Designing a minibinder for a ribosomal protein acetyltransferase

The target is the [ribosomal protein bS18]-alanine N-acetyltransferase of Desulfobulbus sp., or possibly one domain of it.

Target sequence: MIIREIRKQDLPAVAAIEERQTRDGWTRGMLASELAAAGCVRLLAEEAGEVSGYIFCRYVAGEAEVLRLCVAESYRRQGIGDRLMSAALQRLALRGSLTFFLEVRRSNIAARRLYDAHGFVDVGLRRHYYRGPREDGVIMRKR

Starting binder, a helical protein of 74 residues: MKERVRELVLQALYASSWAEEIEARKAIEEILKKHPTRELYEIVYDIVEENYGERGSPALYALAQEAKEKLEEM

The predicted pose of the binder on its target:
């Protein structure tokens, strides 16, 4: 497994994985916008040349936000999400981030366990933030 | 002081950039450190809740949750 920066050429592979998500998938336009943004950490994981997962983060003024963490269905439960999270947090910390935030569906137990393992704790709730289906968003923070 | 906090919460909710939101939110935090009153915590919590999750960063909702917890202690 290789973890590296996302490049413009990776957009089709990342978009294909996003389109297969049953909910909350980013559109190709959203992905293109994130690849053009400043103040970001964007990493992907490869298994034998195939994209297996990715993470998008942004940072400013000592704060960071994990915007998207996705592992392709066929590559789940192999520690790829943990590896991506660790790499992103390290890079964000080197860029000066002291506090990290994310939002996650209340029912996404697997993701919340992953975030908890990396030092994130529940710190708030955004009622009815998610759609399709409608669901509260849990806000988590790492210091 | 309550009008100032109200203005800052609205600035954080309607900020045009994440940096502007951080600035407004930090100012709210500084005021609450000096004046940890029920009235000011109520302003923060109520205004964030009344936007029905439509605006604001996760950090702003963390601040609103802190305000709610402080109110429950009072």
């Amino acid at each position: 497994m290789i973890i590296r920066e996302i490049r413009k050429q990776d957009l089709p592979a990342v978009a294909a994985i996003e389109e297969r998500q049953t909910r909350d998938g980013w559109t190709r336009g959203m992905l293109a916008s994130e690849l053009a943004a400043a103040g970001c950490v964007r990493l992907l994981a490869e298994e034998a040349g195939e994209v297996s997962g990715y993470i998008f983060c942004r940072y400013v003024a000592g704060e960071a936000e994990v915007l998207r963490l996705c592992v392709a269905e066929s590559y789940r439960r192999q520690g790829i999400g943990d590896r991506l999270m660790s790499a992103a947090l390290q890079r964000l910390a080197l860029r000066g981030s002291l506090t990290f935030f994310l939002e996650v569906r209340r029912s996404n137990i697997a993701a919340r366990r992953l975030y908890d393992a990396h030092g994130f704790v529940d710190v708030g709730l955004r009622r009815h933030y998610y759609r399709g289906p409608r669901e509260d968003g849990v806000i988590m923070r790492k210091r | 002081m309550k009008e100032r906090v109200r203005e800052l919460v609205l600035q954080a909710l309607y900020a045009s950039s994440w940096a502007e939101e951080i600035e407004a939110r930090k100012a709210i935090e500084e005021i609450l450190k000096k004046h940890p009153t029920r009235e000011l915590y109520e302003i923060v919590y109520d205004i964030v809740e009344e936007n029905y999750g439509e605006r604001g960063s996760p950090a702003l909702y963390a601040l609103a949750q802190e305000a709610k917890e402080k109110l429950e202690e009072m």

The target's site lies mostly on strands, spanning Arg58 to Glu65, Phe101 to Glu103, Val123 to Tyr129, and Ile139. It mixes hydrophobic side chains with charged ones. Every structure and binding effect here comes from computation, and none is measured.

Each design edits the current lead, initially the starting binder. Edited residues belong to the binder.

1. Arg25 in helix 2 forms a salt bridge with target Glu63, and the loop residue Gly56 hydrogen-bonds through its backbone to target Arg126. What is your estimate: does glutamate in place of Arg25, with methionine in place of Gly56, strengthen, weaken or preserve binding?

Result: Weakens, by this estimate. Met56 keeps the backbone bond, but Glu25 puts negative charge near Glu63, and binder Lys26 loses its own salt bridge there. Repulsion is a plausible cause, though the edits are not separated.

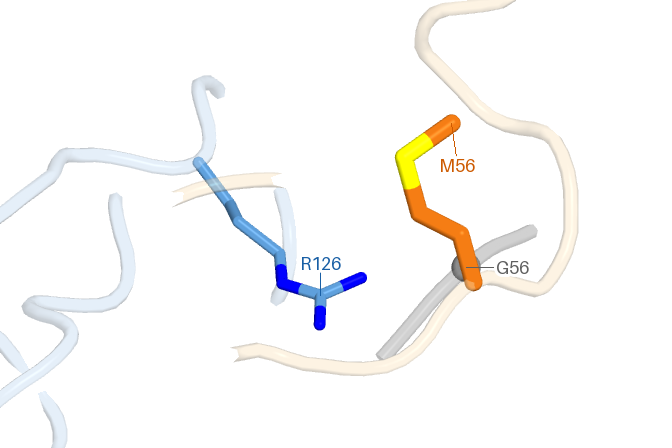
Methionine in place of Gly56 near target Arg126, with the old side chain gray, the new one orange and target residues blue. The close-ups each come from a single predicted structure, whose polar contacts are dashed; the text goes by what most predictions agree on, which may be fewer bonds.

2. Arg25 still pairs with target Glu63. Does isoleucine in place of Arg25 give the target a stronger predicted partner?

Result: Yes, a stronger partner in the model, and this becomes the current lead. Ile25 makes no lasting target contact, while binder Ala62 gains one with target Phe101. The salt bridge appears dispensable, and the helices may settle better without it.

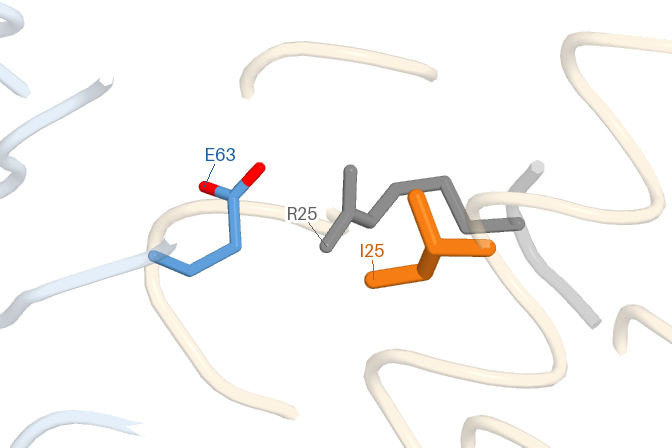
Isoleucine in place of Arg25, with target Glu63.

3. The loop residue Glu54 grazes target Arg126, and Ala59 in helix 4 rests on target Phe101. Would ordering leucine in place of Glu54 and methionine in place of Ala59 be expected to give a better binder?

Result: No, an equivalent binder is predicted, so the lead stays. Leu54 remains peripheral, and Met59 reaches target Glu63 as well as Phe101. There seems to be room for this flexible side chain, but little reward.

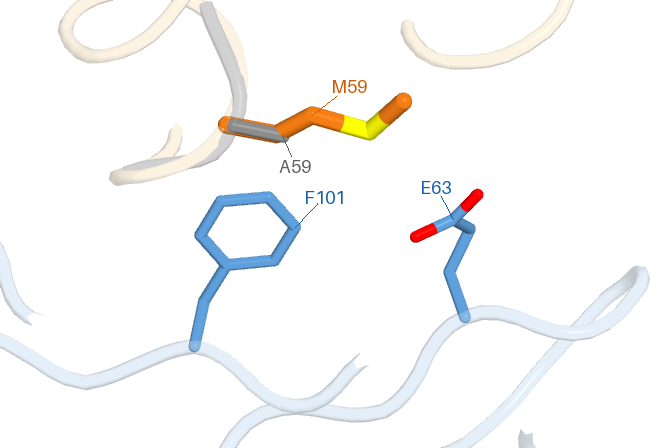
Methionine in place of Ala59, with target Glu63 and Phe101.

4. Pro58 in helix 4 nestles against target Glu65, Phe101, Glu103 and Ile139. How would you estimate binding changes with glutamate in place of Pro58?

Result: It weakens greatly, by this estimate. Glu58 keeps those neighbors but brings its charge close to Glu65 and Glu103. A partly hydrophobic, partly acidic patch probably suits a compact, neutral ring much better.

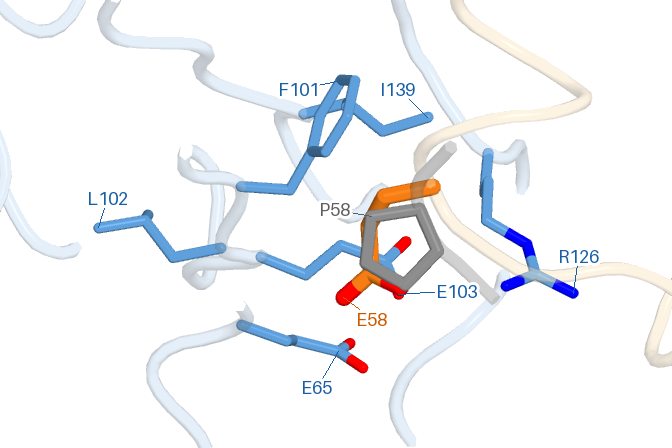
Glutamate in place of Pro58, with target Glu65, Phe101, Glu103 and Ile139.

5. Ile22 in helix 2 lies against target Val60 and Glu63. Does alanine in place of Ile22 make a stronger predicted partner?

Result: No, a far weaker one in the model. Ala22 only skims Val60. Its methyl group is probably too short to cover the surface that isoleucine buries.

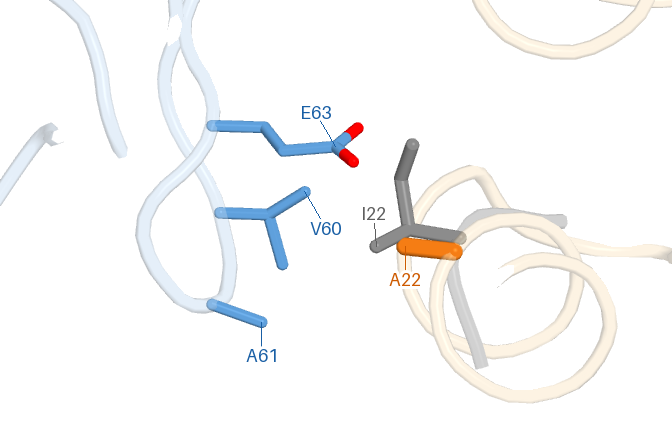
Alanine in place of Ile22, with target Val60, Ala61 and Glu63.

6. Trp18 in helix 2 covers target Arg58 to Val60 and Glu63 to Glu65. Would you expect a better binder from aspartate in place of Trp18?

Result: No, a much worse binder is predicted. Asp18 forms a salt bridge with Arg58 but gives up the broad packing. The charge pair apparently cannot replace a large ring lying across the strands.

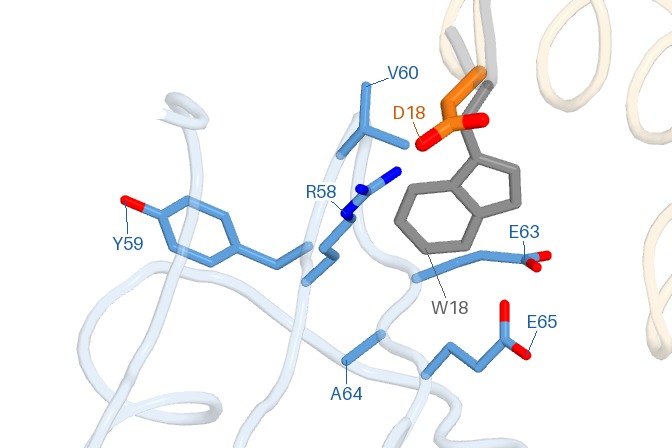
Aspartate in place of Trp18, with target Arg58 to Val60 and Glu63 to Glu65.

7. In the binder's loop, Tyr52 brushes target Arg127, and Ser57 lightly touches target Arg58, Glu65 and Arg126. By your estimate, does tryptophan in place of Tyr52, with tyrosine in place of Ser57, strengthen, weaken or preserve binding?

Result: Weakens it sharply, by this estimate. Trp52 settles against Arg126 and Arg127, but Tyr57 adds no firm contact, and binder Ile22 leaves target Val60. The added bulk may shift the binder, though either edit could be responsible.

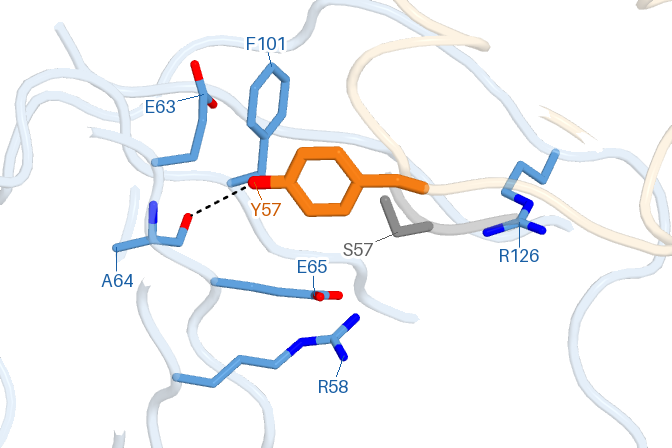
Tyrosine in place of Ser57, with target Arg58, Glu65 and Arg126.

8. In helix 2, Ala19 just reaches target Val60, and Lys26 hydrogen-bonds to the backbone of target Ala61. Do isoleucine in place of Ala19 and valine in place of Lys26 give a stronger predicted partner?

Result: No, a weaker one in the model. Ile19 leans on Val60, but Val26 has no stable contact, and binder Ala62 and Gln65 part from target Val123. Losing lysine's hydrogen bond may matter, as may crowding by Ile19.

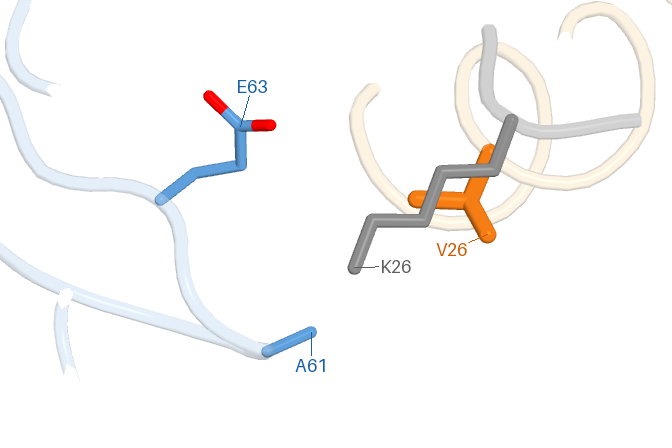
Valine in place of Lys26, with target Ala61 and Glu63.

9. Glu54 has only its glancing contact with target Arg126. Would glutamine in place of Glu54 be expected to deliver a better binder?

Result: No, the prediction is an equivalent binder. Gln54 makes a backbone hydrogen bond to Arg126, and both rests on target Tyr129 and bonds to its backbone. Binder Ala62 and Gln65 lose target Val123, so gains and losses may cancel.

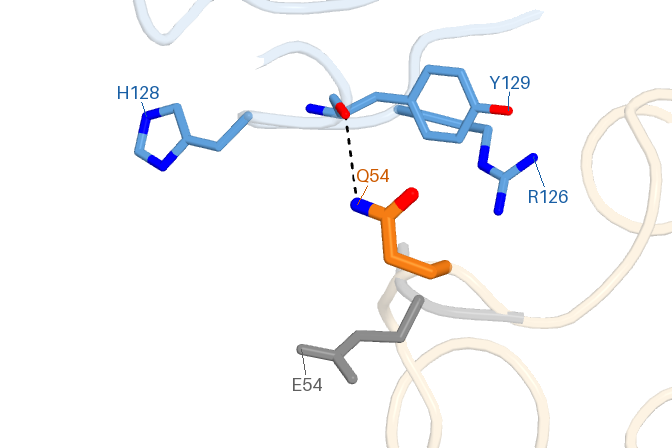
Glutamine in place of Glu54, with target Arg126, His128 and Tyr129.

10. The loop residue Gly53 makes a backbone hydrogen bond to target Arg126. What is your estimate of binding with leucine in place of Gly53?

Result: Preserved, by this estimate. Leu53 trades that bond for contact with target His128, and binder Ala62 loses target Val123. The exchange looks roughly even, and the lead is unchanged.

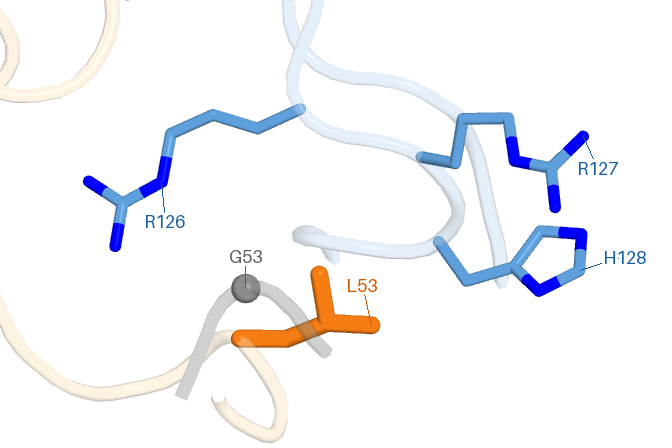
Leucine in place of Gly53, with target Arg126, Arg127 and His128.

11. Lys26 bonds to the backbone of target Ala61, while Tyr61 in helix 4 lies on target Arg126 and Ile139. Does glutamate in place of both Lys26 and Tyr61 make a stronger predicted partner?

Result: No, a far weaker one is predicted. The model finds no reliable placement for the binder, so new contacts cannot be read. Losing an aromatic ring and adding acids near an acidic site could both contribute.

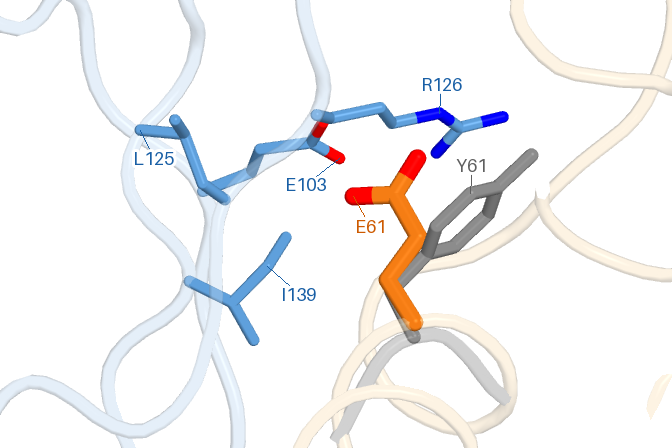
Glutamate in place of Tyr61, overlaid on the earlier design's pose, with target Glu103, Leu125, Arg126 and Ile139.

12. Glu54 still sits at the fringe of target Arg126. Would ordering aspartate in place of Glu54 get you a better predicted binder?

Result: No, an equivalent binder by this calculation. Asp54 is just as marginal. With leucine and glutamine also tolerated, this position seems to contribute little.

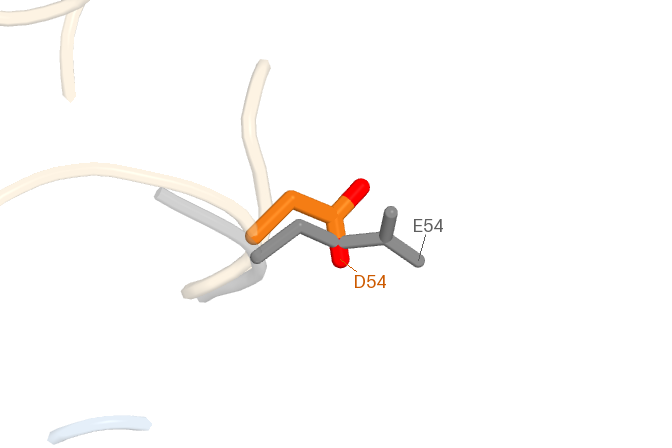
Aspartate in place of Glu54, with no target residue near enough to draw.

13. In helix 4, Tyr61 meets target Arg126 and Ile139, and Ala62 meets target Phe101 and Val123. Do you estimate that tryptophan in place of Tyr61, with leucine in place of Ala62, strengthens, weakens or preserves binding?

Result: Weakens it greatly, by this estimate. Both keep their partners and Leu62 adds target Arg141, but binder Gln65 loses target Val123 and Gly124. The larger pair may prop the helix away from the strand.

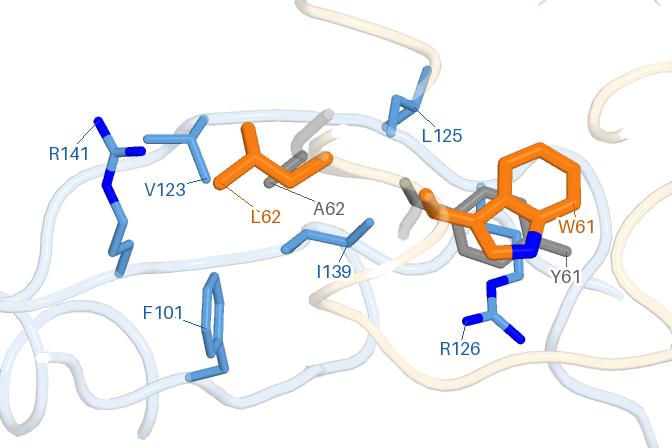
Tryptophan in place of Tyr61 and leucine in place of Ala62, with target Phe101, Val123, Arg126, Ile139 and Arg141.

14. Tyr52 brushes target Arg127, and Gln65 in helix 4 rests on target Val123 and Gly124. Do arginine in place of Tyr52 and tryptophan in place of Gln65 give a stronger predicted partner?

Result: Yes, a stronger partner in the model, and both edits join Ile25 in the current lead. Arg52 holds no steady contact, while Trp65 covers Val123, Gly124 and Leu125. Binder Lys26 and Pro58 also gain contact with target Glu63 and Leu102, respectively. A flat ring plausibly suits the open surface over glycine, but neither edit is tested alone.

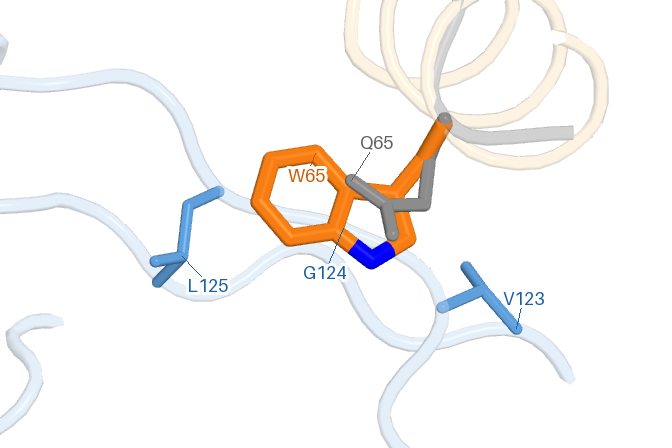
Tryptophan in place of Gln65, with target Val123, Gly124 and Leu125.

15. Ala59 and Ala62 both touch target Phe101, and Ala62 also touches target Val123. Would you expect a better binder from leucine in place of Ala59 and histidine in place of Ala62?

Result: No, a much worse binder is predicted, with no trustworthy pose. Crowding is plausible. The earlier tolerance of Met59 casts suspicion on His62, although branched leucine may also fit poorly.

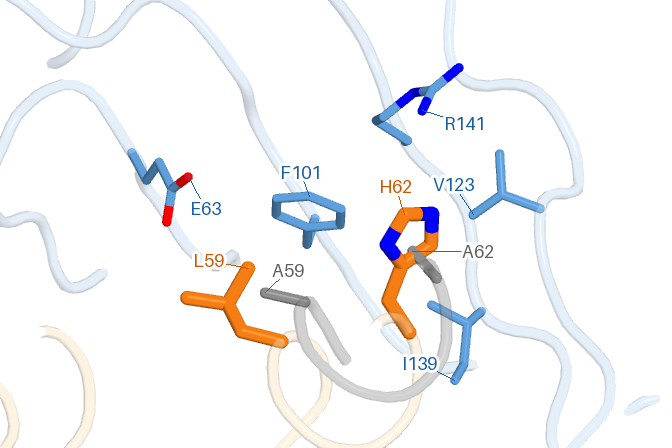
Leucine in place of Ala59 and histidine in place of Ala62, with target Glu63, Phe101 and Val123.

16. The loop residue Arg55 skims target Arg126, and Pro58 sits against target Glu65, Phe101, Leu102 and Ile139. How do you estimate binding responds to phenylalanine in place of both Arg55 and Pro58?

Result: It weakens sharply, by this estimate, and the binder's position becomes uncertain. Phe58 may be too large for proline's niche, but Phe55 could share the blame.

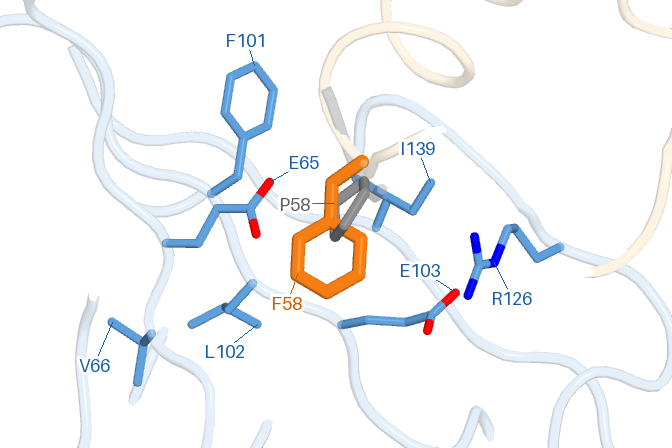
Phenylalanine in place of Pro58, with target Glu65, Phe101, Leu102 and Ile139.

17. Arg55 and Ser57 both graze target Arg126, and Ser57 also grazes target Arg58 and Glu65. Do tyrosine in place of Arg55 and lysine in place of Ser57 make a stronger predicted partner?

Result: No, a far weaker one in the model. Tyr55 only brushes target Tyr129, Lys57 only brushes Arg126, and binder Pro58 shifts from target Leu102 to Glu103. These small contact changes do not explain so large a drop.

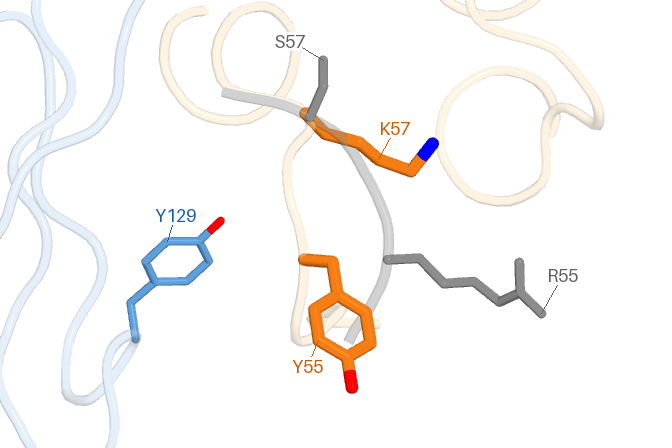
Tyrosine in place of Arg55 and lysine in place of Ser57, with target Tyr129 and the old binder overlaid on the new pose.

18. Lys26 bonds to the backbone of target Ala61 and lies against target Glu63. Would ordering glutamate in place of Lys26 be expected to give a better binder?

Result: No, a much worse binder is predicted. Glu26 loses the hydrogen bond and sets negative charge beside Glu63, probably repelling it. This edit alone might therefore account for the drop in design 11.

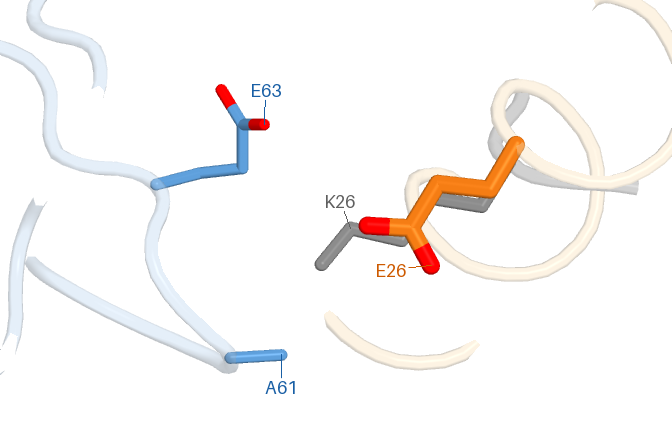
Glutamate in place of Lys26, with target Ala61 and Glu63.

The best overall is design 14, carrying Ile25, Arg52 and Trp65. Its interface is modelled confidently, and it is predicted to bind far better than the starting binder.

Final sequence: MKERVRELVLQALYASSWAEEIEAIKAIEEILKKHPTRELYEIVYDIVEENRGERGSPALYALAWEAKEKLEEM

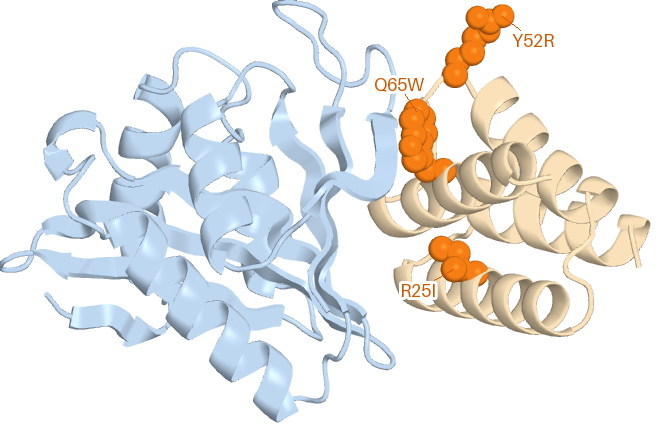
The final complex, with the target pale blue, the binder pale orange and side chains that differ from the start as orange spheres.

The predictions favor an interface carried by two binder helices. On helix 2, they favor a broad aromatic at 18 across the target's strands, a substantial hydrophobic side chain at 22 against target Val60, and lysine at 26 beside target Ala61 and Glu63. Position 25 does better with isoleucine than with a salt-bridging arginine.

On helix 4, they favor compact proline at 58 by target Phe101 and, on evidence from paired edits, tyrosine at 61, a small residue at 62 and tryptophan at 65 over target Val123 to Leu125. Loop positions 53 and 54 tolerate change without predicted benefit.

Above all, the predictions disfavor acidic side chains near target Glu63, Glu65 and Glu103, and shrinking binder residues 18 or 22. Every design that enlarges binder residue 57 or 62, or puts an aromatic at 55, also fares poorly, though always alongside another edit.